# Tuning a minibinder against phosphatidylserine decarboxylase

The target, phosphatidylserine decarboxylase from Bacteroidota: MAVYIYDRKTKKTIEENAFKVDGLIFLYKTLAGKLLTNLVLKRRFVSTAYGRVMKGKKSLKQIPKFIKHYDIDVSEIKRPLNSFVSFNDFFIRELKPSARPIDQTPGHLISPADSRLIIWDLNKVDQVPVKGYWYQLNDLVKDKALADEFADGWCFVYRLAPSDYHRYGYIDNGRQDRVQKIKGILHSVNRIALAETSSVMAKNYRELTVLHTENFGTVLHIEVGALFVGKVVQRQYGAYTFKRGEEKGWFEFGGSTVIQLFKKGSIVPDADIIEQSGKNTEVLVKIGEKVGAKA

The starting 77-residue minibinder: MEKISHEEGLRRLQAAKSEEEVIEVLANFYEANKSAEELVEVALDYLDSQGIFLSPEEFVFYVSLIVILAEELKRRQ

Co-folded model of the target and the binder:
């Protein structure tokens, strides 16, 4: 299904396409009911091999191809291109500070990541789509009392595409609790049937941080790893005092998602983001860019 | 069964005349070598030679189907 991205600078909507190999998709559909659990296990197996290959020296040849395919602006990259030792090293590249200025206005809510943002009013929906699967808030957070505190607020879903800058940061000054790791859960499902029913059949590995922010109250920050590819890396796993714009961590090996939950009345999202999200259209944002304000 | 070198695997992939032949060559390569890493490497080189780029998740998904197919074909023979 097509994905639509709104560019705030040009005020134009762009269709984002995914490449597909029809022959393999057809084969999968004819075997799906028999092979679904085996597919999950094999995707984990292959993902491990892929990760090893992409940390090896032979993967260097993938860097220029990736840059060309995604038209990556190499002038923003902190290190010289010839200094990377593997594709993974390039994938987790740092940018020059000047490439991503952080909005320092008190009370402005900023994006934690380069991403495609869509927001959900939790008074109007009881499930949100994350990485192709629908989650109830309790399933996402795995702590009913904590989830209930956010059940009538806003859910910000920041989807990082493979081409995006994969390091993410703190949205305010504050303190965090110890990071909680939430294991992924895999169920035997027919993927075709999932398109027509609730999507609680697969749950991604994720890490939850409770952020006690100066301007936005308590915020639940969740990094959702790719189901089979990608890893979440934190700079600080324990309790920690953070500053606005400080790097929190990064994703390895693929597309990932950052989710932030805000309590009712804590923030007001920017009007253009509300409008586009109501049209089921993601908004292109960069780390440090204003996406809302303190209520 | 005798292992297939990376170079020979890539040569067979480049000689394939259909998507079905590419799939079969990859499945046979996996069965001969019993190595997901070598399969990943040859598949990446093949896609590069065709000017095709897949996201990490797409690549892993399709290579996983190849592994499943290889194992299913072995079971039936």

The site is mostly helical, with hydrophobic target residues such as Val46 and Tyr50 among lysines and arginines. The binder meets it mainly through helices 3 and 4 and their connecting loop. All structures and binding outcomes here are computed, not measured. Each step mutates the parent, the best binder so far.

## 1. S55L/V63I

Loop residue Ser55 grazes the target's Tyr70, and Val63 in helix 4 rests on its Val46. Does predicted binding go down after S55L/V63I? Yes, so the parent stays. Leu55 reaches the target's Pro162 and Ile63 keeps Val46, but binder Pro56 loses target Phe253. Extra bulk may unsettle the loop.

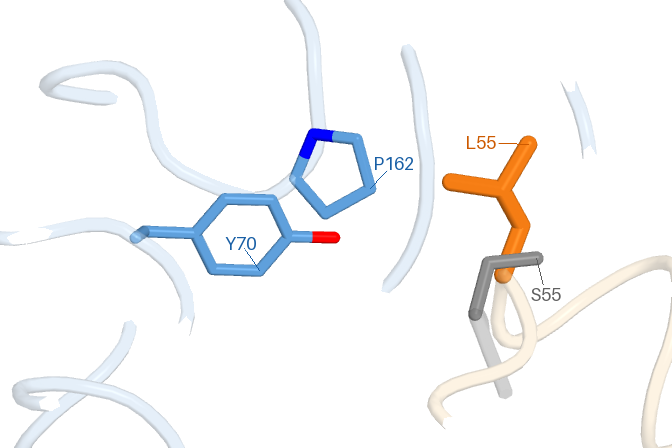
S55L near the target's Tyr70 and Pro162, with the old side chain gray, the new one orange and target residues blue. Each close-up shows one of several predicted models, with close polar atoms joined by dashes; the description keeps to bonds found in a majority of the models.

## 2. V40I

Val40 in helix 3 lies against the target's Tyr50 and Val53. How does V40I affect predicted binding? Positively, and the variant becomes the parent. Isoleucine keeps both contacts and adds the target's Ala49, so its extra carbon probably fills spare hydrophobic space.

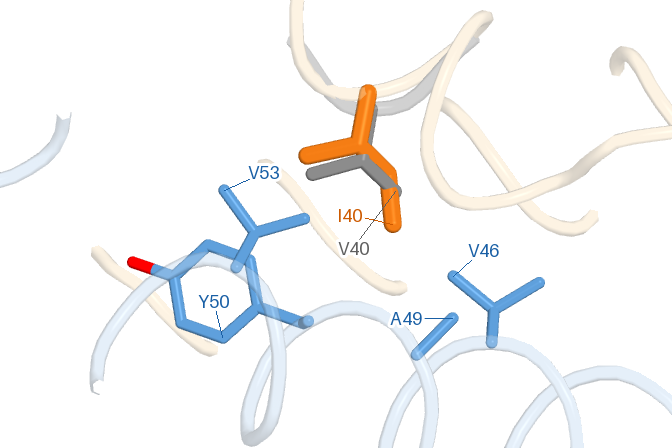
V40I with the target's Ala49, Tyr50 and Val53.

## 3. P56K/S64N

In helix 4, Pro56 touches the target's Tyr50 and Phe66, and Ser64 its Lys42 and Arg43. How does P56K/S64N alter the modelled interaction? It is greatly diminished, and both mutations are dropped. The variant has no reliable placement to inspect. A long, charged lysine may suit this aromatic spot poorly, though Asn64 could also contribute.

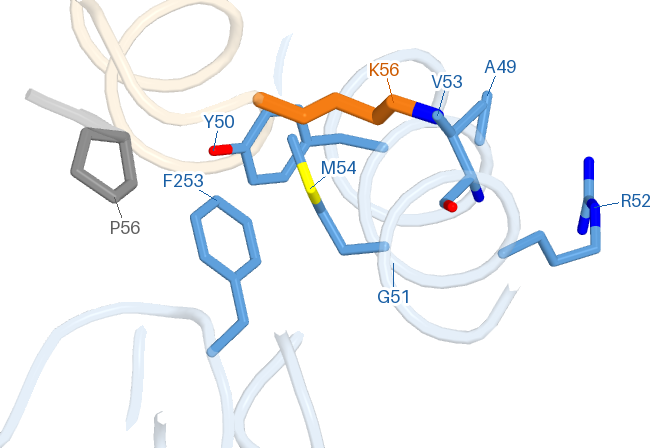
P56K near the target's Tyr50 and Phe253, with the variant superimposed on the parent's pose.

## 4. F61E

Phe61 in helix 4 leans on the target's Arg43. Does predicted binding survive F61E intact? Yes, but with no clear gain, so the parent stays. Glutamate forms a salt bridge with Arg43 and a hydrogen bond to the target's Tyr28, which may just offset the lost ring.

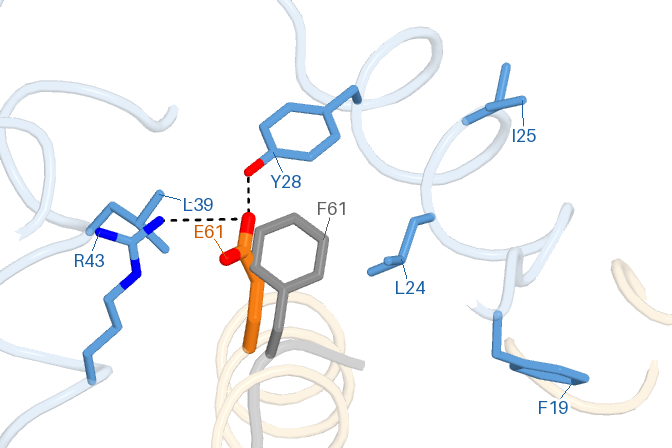
F61E with the target's Tyr28 and Arg43.

## 5. E41D/P56Y

Glu41 in helix 3 touches the target's Val53, and Pro56 its Tyr50 and Phe66. Would E41D/P56Y be expected to bind any differently from the parent? Yes, more weakly, so it is discarded. Asp41 pairs with the target's Lys58, while Tyr56 hydrogen-bonds to its Ser47 and meets Tyr50, Val229 and Gly254. These contacts may not repay the loss of proline's compact rigidity.

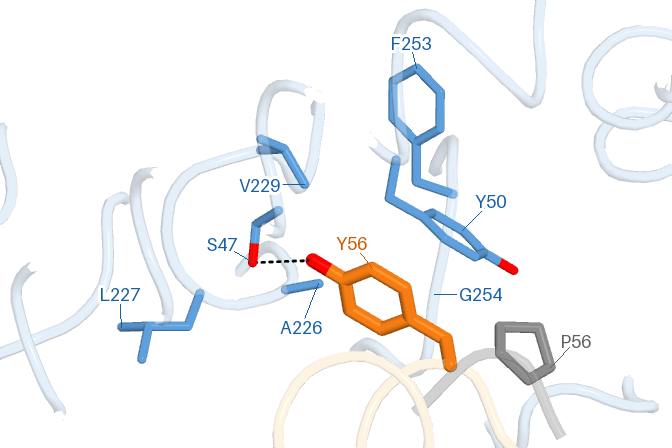
P56Y with the target's Ser47, Tyr50, Val229 and Gly254.

## 6. D48S/F59L

Asp48 in helix 3 forms a salt bridge with the target's Lys65, and Phe59 in helix 4 sits on its Tyr50. Can D48S/F59L out-bind the parent in the prediction? Yes, and it takes over as parent. Ser48 hydrogen-bonds to Lys65, Leu59 keeps Tyr50, and binder Pro56 gains target Val229 and Gly254. The smaller side chains may let the binder settle closer.

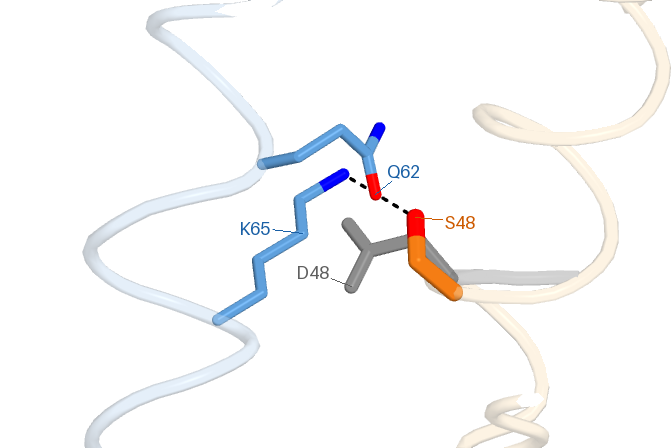
D48S near the target's Gln62 and Lys65, with the old binder superimposed on the new pose.

## 7. V63I

Val63 still rests on the target's Val46. Does predicted binding drop after V63I alone? No, it stays level, and valine is kept. Isoleucine makes the same contact. That points to S55L as the likelier problem in step 1, although the parent has since changed.

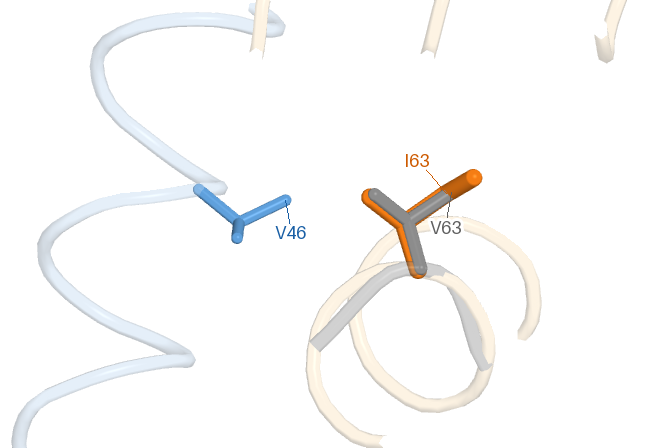
V63I against the target's Val46.

## 8. F61E/V67I

Phe61 now touches the target's Arg43 and Ile192, and Val67, also in helix 4, its Lys42. What does F61E/V67I do to predicted binding? Very little, and the parent stays. Glu61 again bonds with the target's Arg43 and Tyr28, while Ile67 keeps Lys42. As in step 4, polar contacts seem to substitute for the ring.

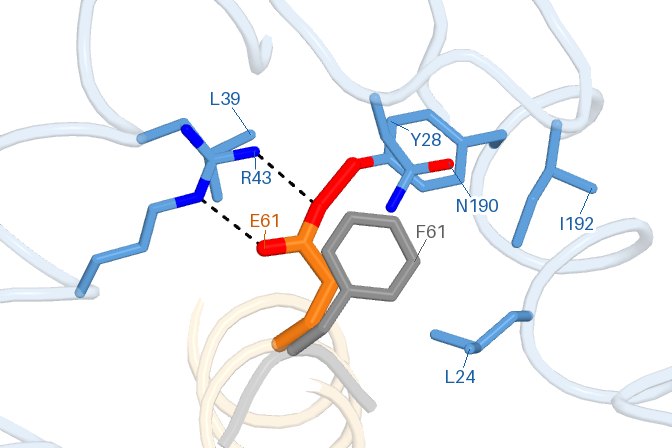
F61E with the target's Leu24, Tyr28, Arg43 and Ile192.

## 9. L59F/V63I

Leu59 lies on the target's Tyr50, and Val63 on its Val46. How does L59F/V63I change the modelled interaction? It is essentially unaltered, so neither is adopted. Both residues keep their partners. Restoring phenylalanine at no evident cost hints that D48S mattered more in step 6, though it was never tested alone.

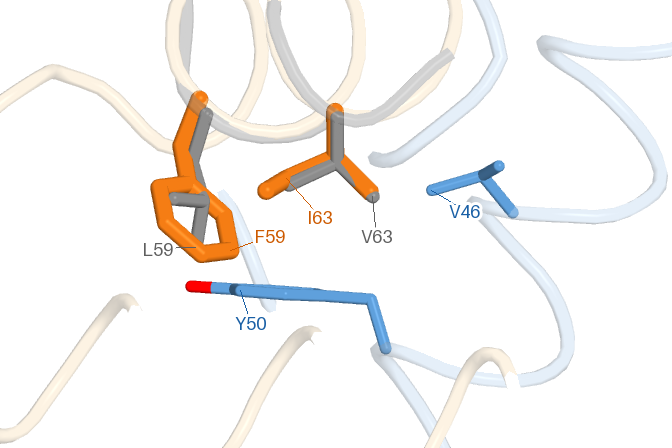
L59F and V63I with the target's Tyr50 and Val46.

## 10. F53A/P56F

Loop residue Phe53 nestles among the target's Lys65, Phe66, His69 and Tyr70, and Pro56 among its Tyr50, Pro162, Val229, Phe253 and Gly254. Does predicted binding come through F53A/P56F intact? No, it weakens sharply, and the parent stays. Ala53 retains only His69, while Phe56 gains target Ala226 but loses Pro162 and Phe253. Both an emptied aromatic patch and a crowded pocket are plausible causes.

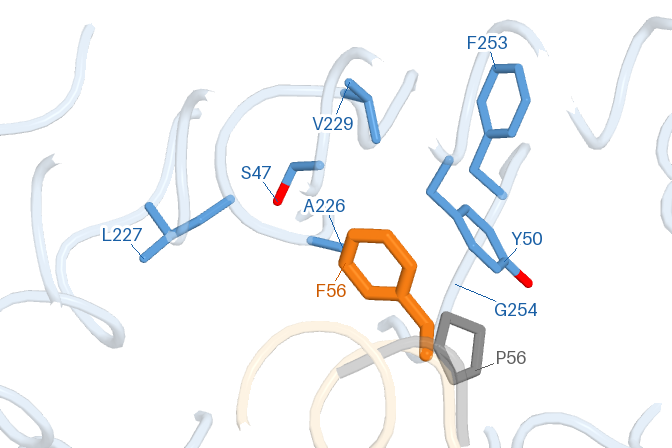
P56F with the target's Tyr50, Ala226, Val229 and Phe253.

## 11. L44F/I68V

Leu44 in helix 3 meets the target's Met54, and Ile68 in helix 4 its Leu35, Asn38, Leu39 and Lys42. Would L44F/I68V be predicted to bind differently? Yes, far more weakly, so it is set aside. Phe44 adds the target's Gln62, and Val68 loses Asn38. Such modest shifts do not explain so large a drop.

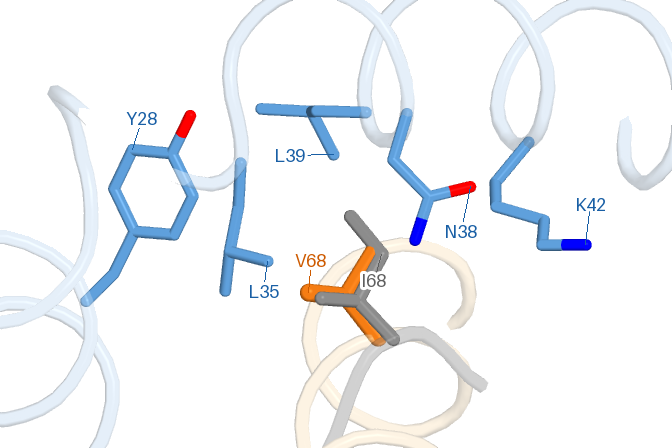
I68V with the target's Leu35, Asn38, Leu39 and Lys42.

## 12. F53M/E71L

Phe53 occupies its aromatic patch, and Glu71 in helix 4 forms a salt bridge with the target's Lys42. Can F53M/E71L beat the parent's predicted binding? No, it falls short and is dropped. Met53 keeps the same partners, while Leu71 only brushes Lys42. Flexible methionine may fit less snugly than a ring, but the two effects cannot be separated.

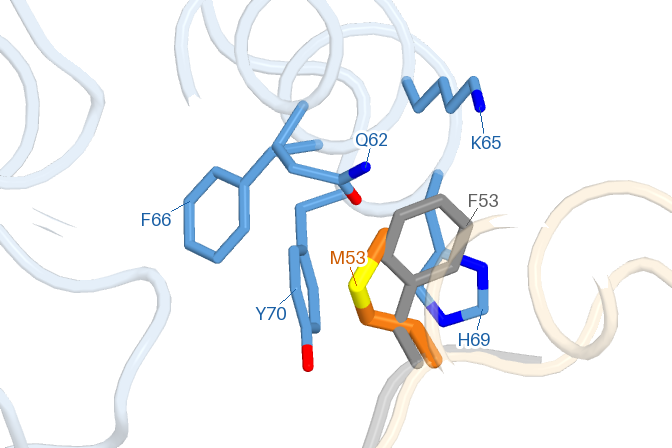
F53M with the target's Lys65, Phe66, His69 and Tyr70.

## 13. V67I

Val67 lies against the target's Lys42. Does predicted binding fall after V67I alone? No, it holds level, and the parent stays. Isoleucine touches the same lysine and finds no new partner, so the extra carbon seems to add little.

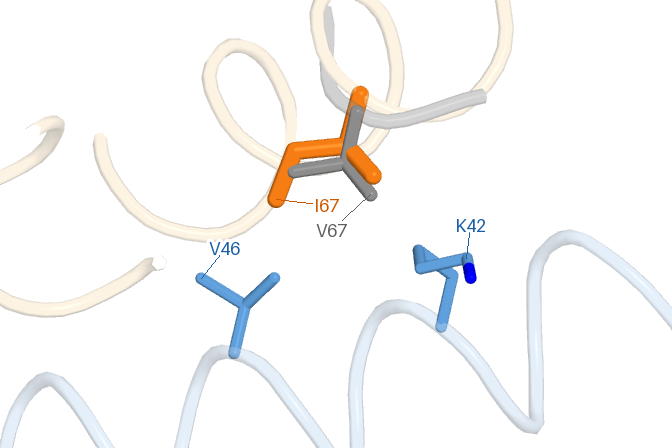
V67I with the target's Lys42 and Val46.

## 14. E57D/E71P

Glu57 in helix 4 pairs with the target's Lys131 and touches its Ala226, while Glu71 pairs with its Lys42. How is predicted binding affected by E57D/E71P? Positively, making this the new parent.

Both salt bridges vanish: Asp57 only skims the target, and Pro71 has no steady contact. However, binder Ile68, Leu69 and Glu72 gain target Thr37, Tyr28 and Leu31, respectively. Proline disrupts helices and may reshape this end for better packing, though neither mutation is isolated.

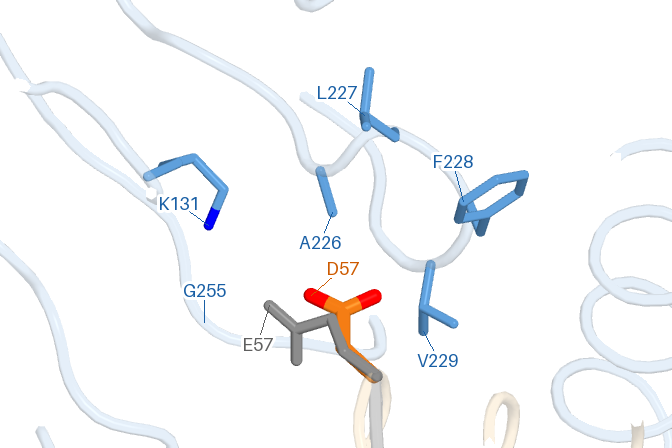
E57D near the target's Lys131, Ala226, Phe228 and Val229.

## 15. I23V/V67T

Ile23 in helix 2 touches the target's Leu24, and Val67 its Lys42. How does I23V/V67T alter the modelled interaction? It is diminished, and the parent stays. Val23 hardly reaches Leu24, while Thr67 still meets Lys42 but is more polar. Either could weaken hydrophobic packing.

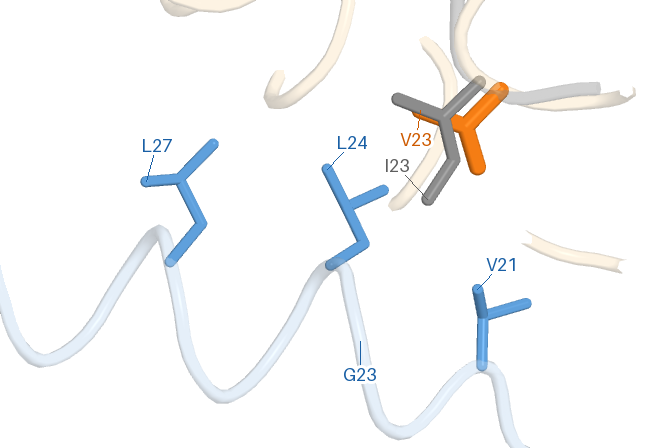
I23V near the target's Val21 and Leu24.

## 16. P56E

Pro56 sits among the target's Tyr50, Pro162, Val229, Phe253 and Gly254. Does predicted binding survive P56E intact? No, it weakens greatly, and proline stays. Glutamate hydrogen-bonds to the target's Ser47 but loses Pro162, Val229 and Phe253. Every variant replacing Pro56 has fared worse, whether charged or aromatic, suggesting that this pocket favors proline's small, rigid ring.

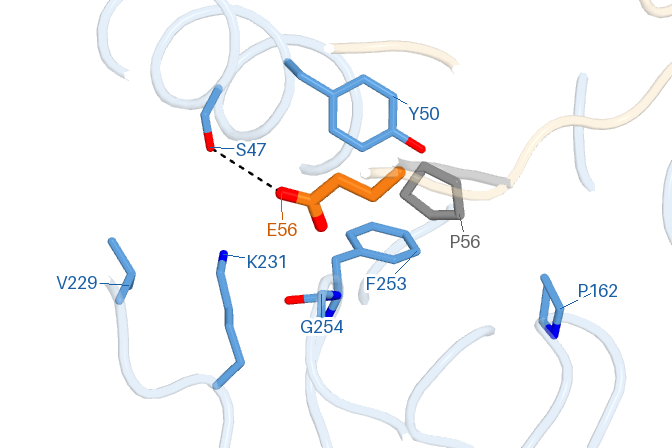
P56E with the target's Ser47, Tyr50, Pro162, Val229 and Phe253.

## What the target wants

The best design comes from step 14 and carries V40I/D48S/E57D/F59L/E71P. Its modelled interface is confident, and its predicted binding is far better than the start's.

Its sequence: MEKISHEEGLRRLQAAKSEEEVIEVLANFYEANKSAEELIEVALDYLSSQGIFLSPDELVFYVSLIVILAPELKRRQ

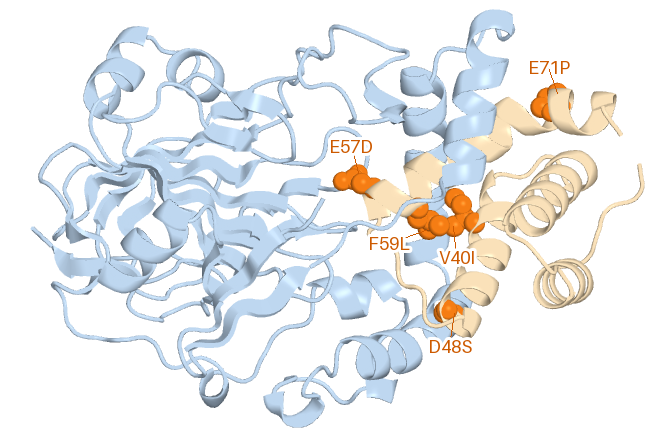
The final complex, with the target pale blue, the binder pale orange and side chains that differ from the start as orange spheres.

The predictions favor a hydrophobic core in which binder Ile40, Pro56, Leu59 and Val60 surround the target's Tyr50. Proline at 56 and isoleucine at 40 have the most direct support. Paired mutations also suggest keeping binder Phe53 in its aromatic patch, and Ile23, Leu44 and Ile68 on their hydrophobic partners.

The binder has more freedom elsewhere: phenylalanine or glutamate at 61, valine or isoleucine at 63 and 67, and apparently leucine or phenylalanine at 59. Its Glu37, Glu41 and Asp45 pair with the target's Arg52, Lys58 and Lys61, yet the favored Ser48, Asp57 and Pro71 all give up salt bridges.

The predictions argue against charge or bulk at binder position 56 and, less firmly, against enlarging Ser55 or shrinking the hydrophobic anchors. Here a close fit appears to matter more than an additional polar bond.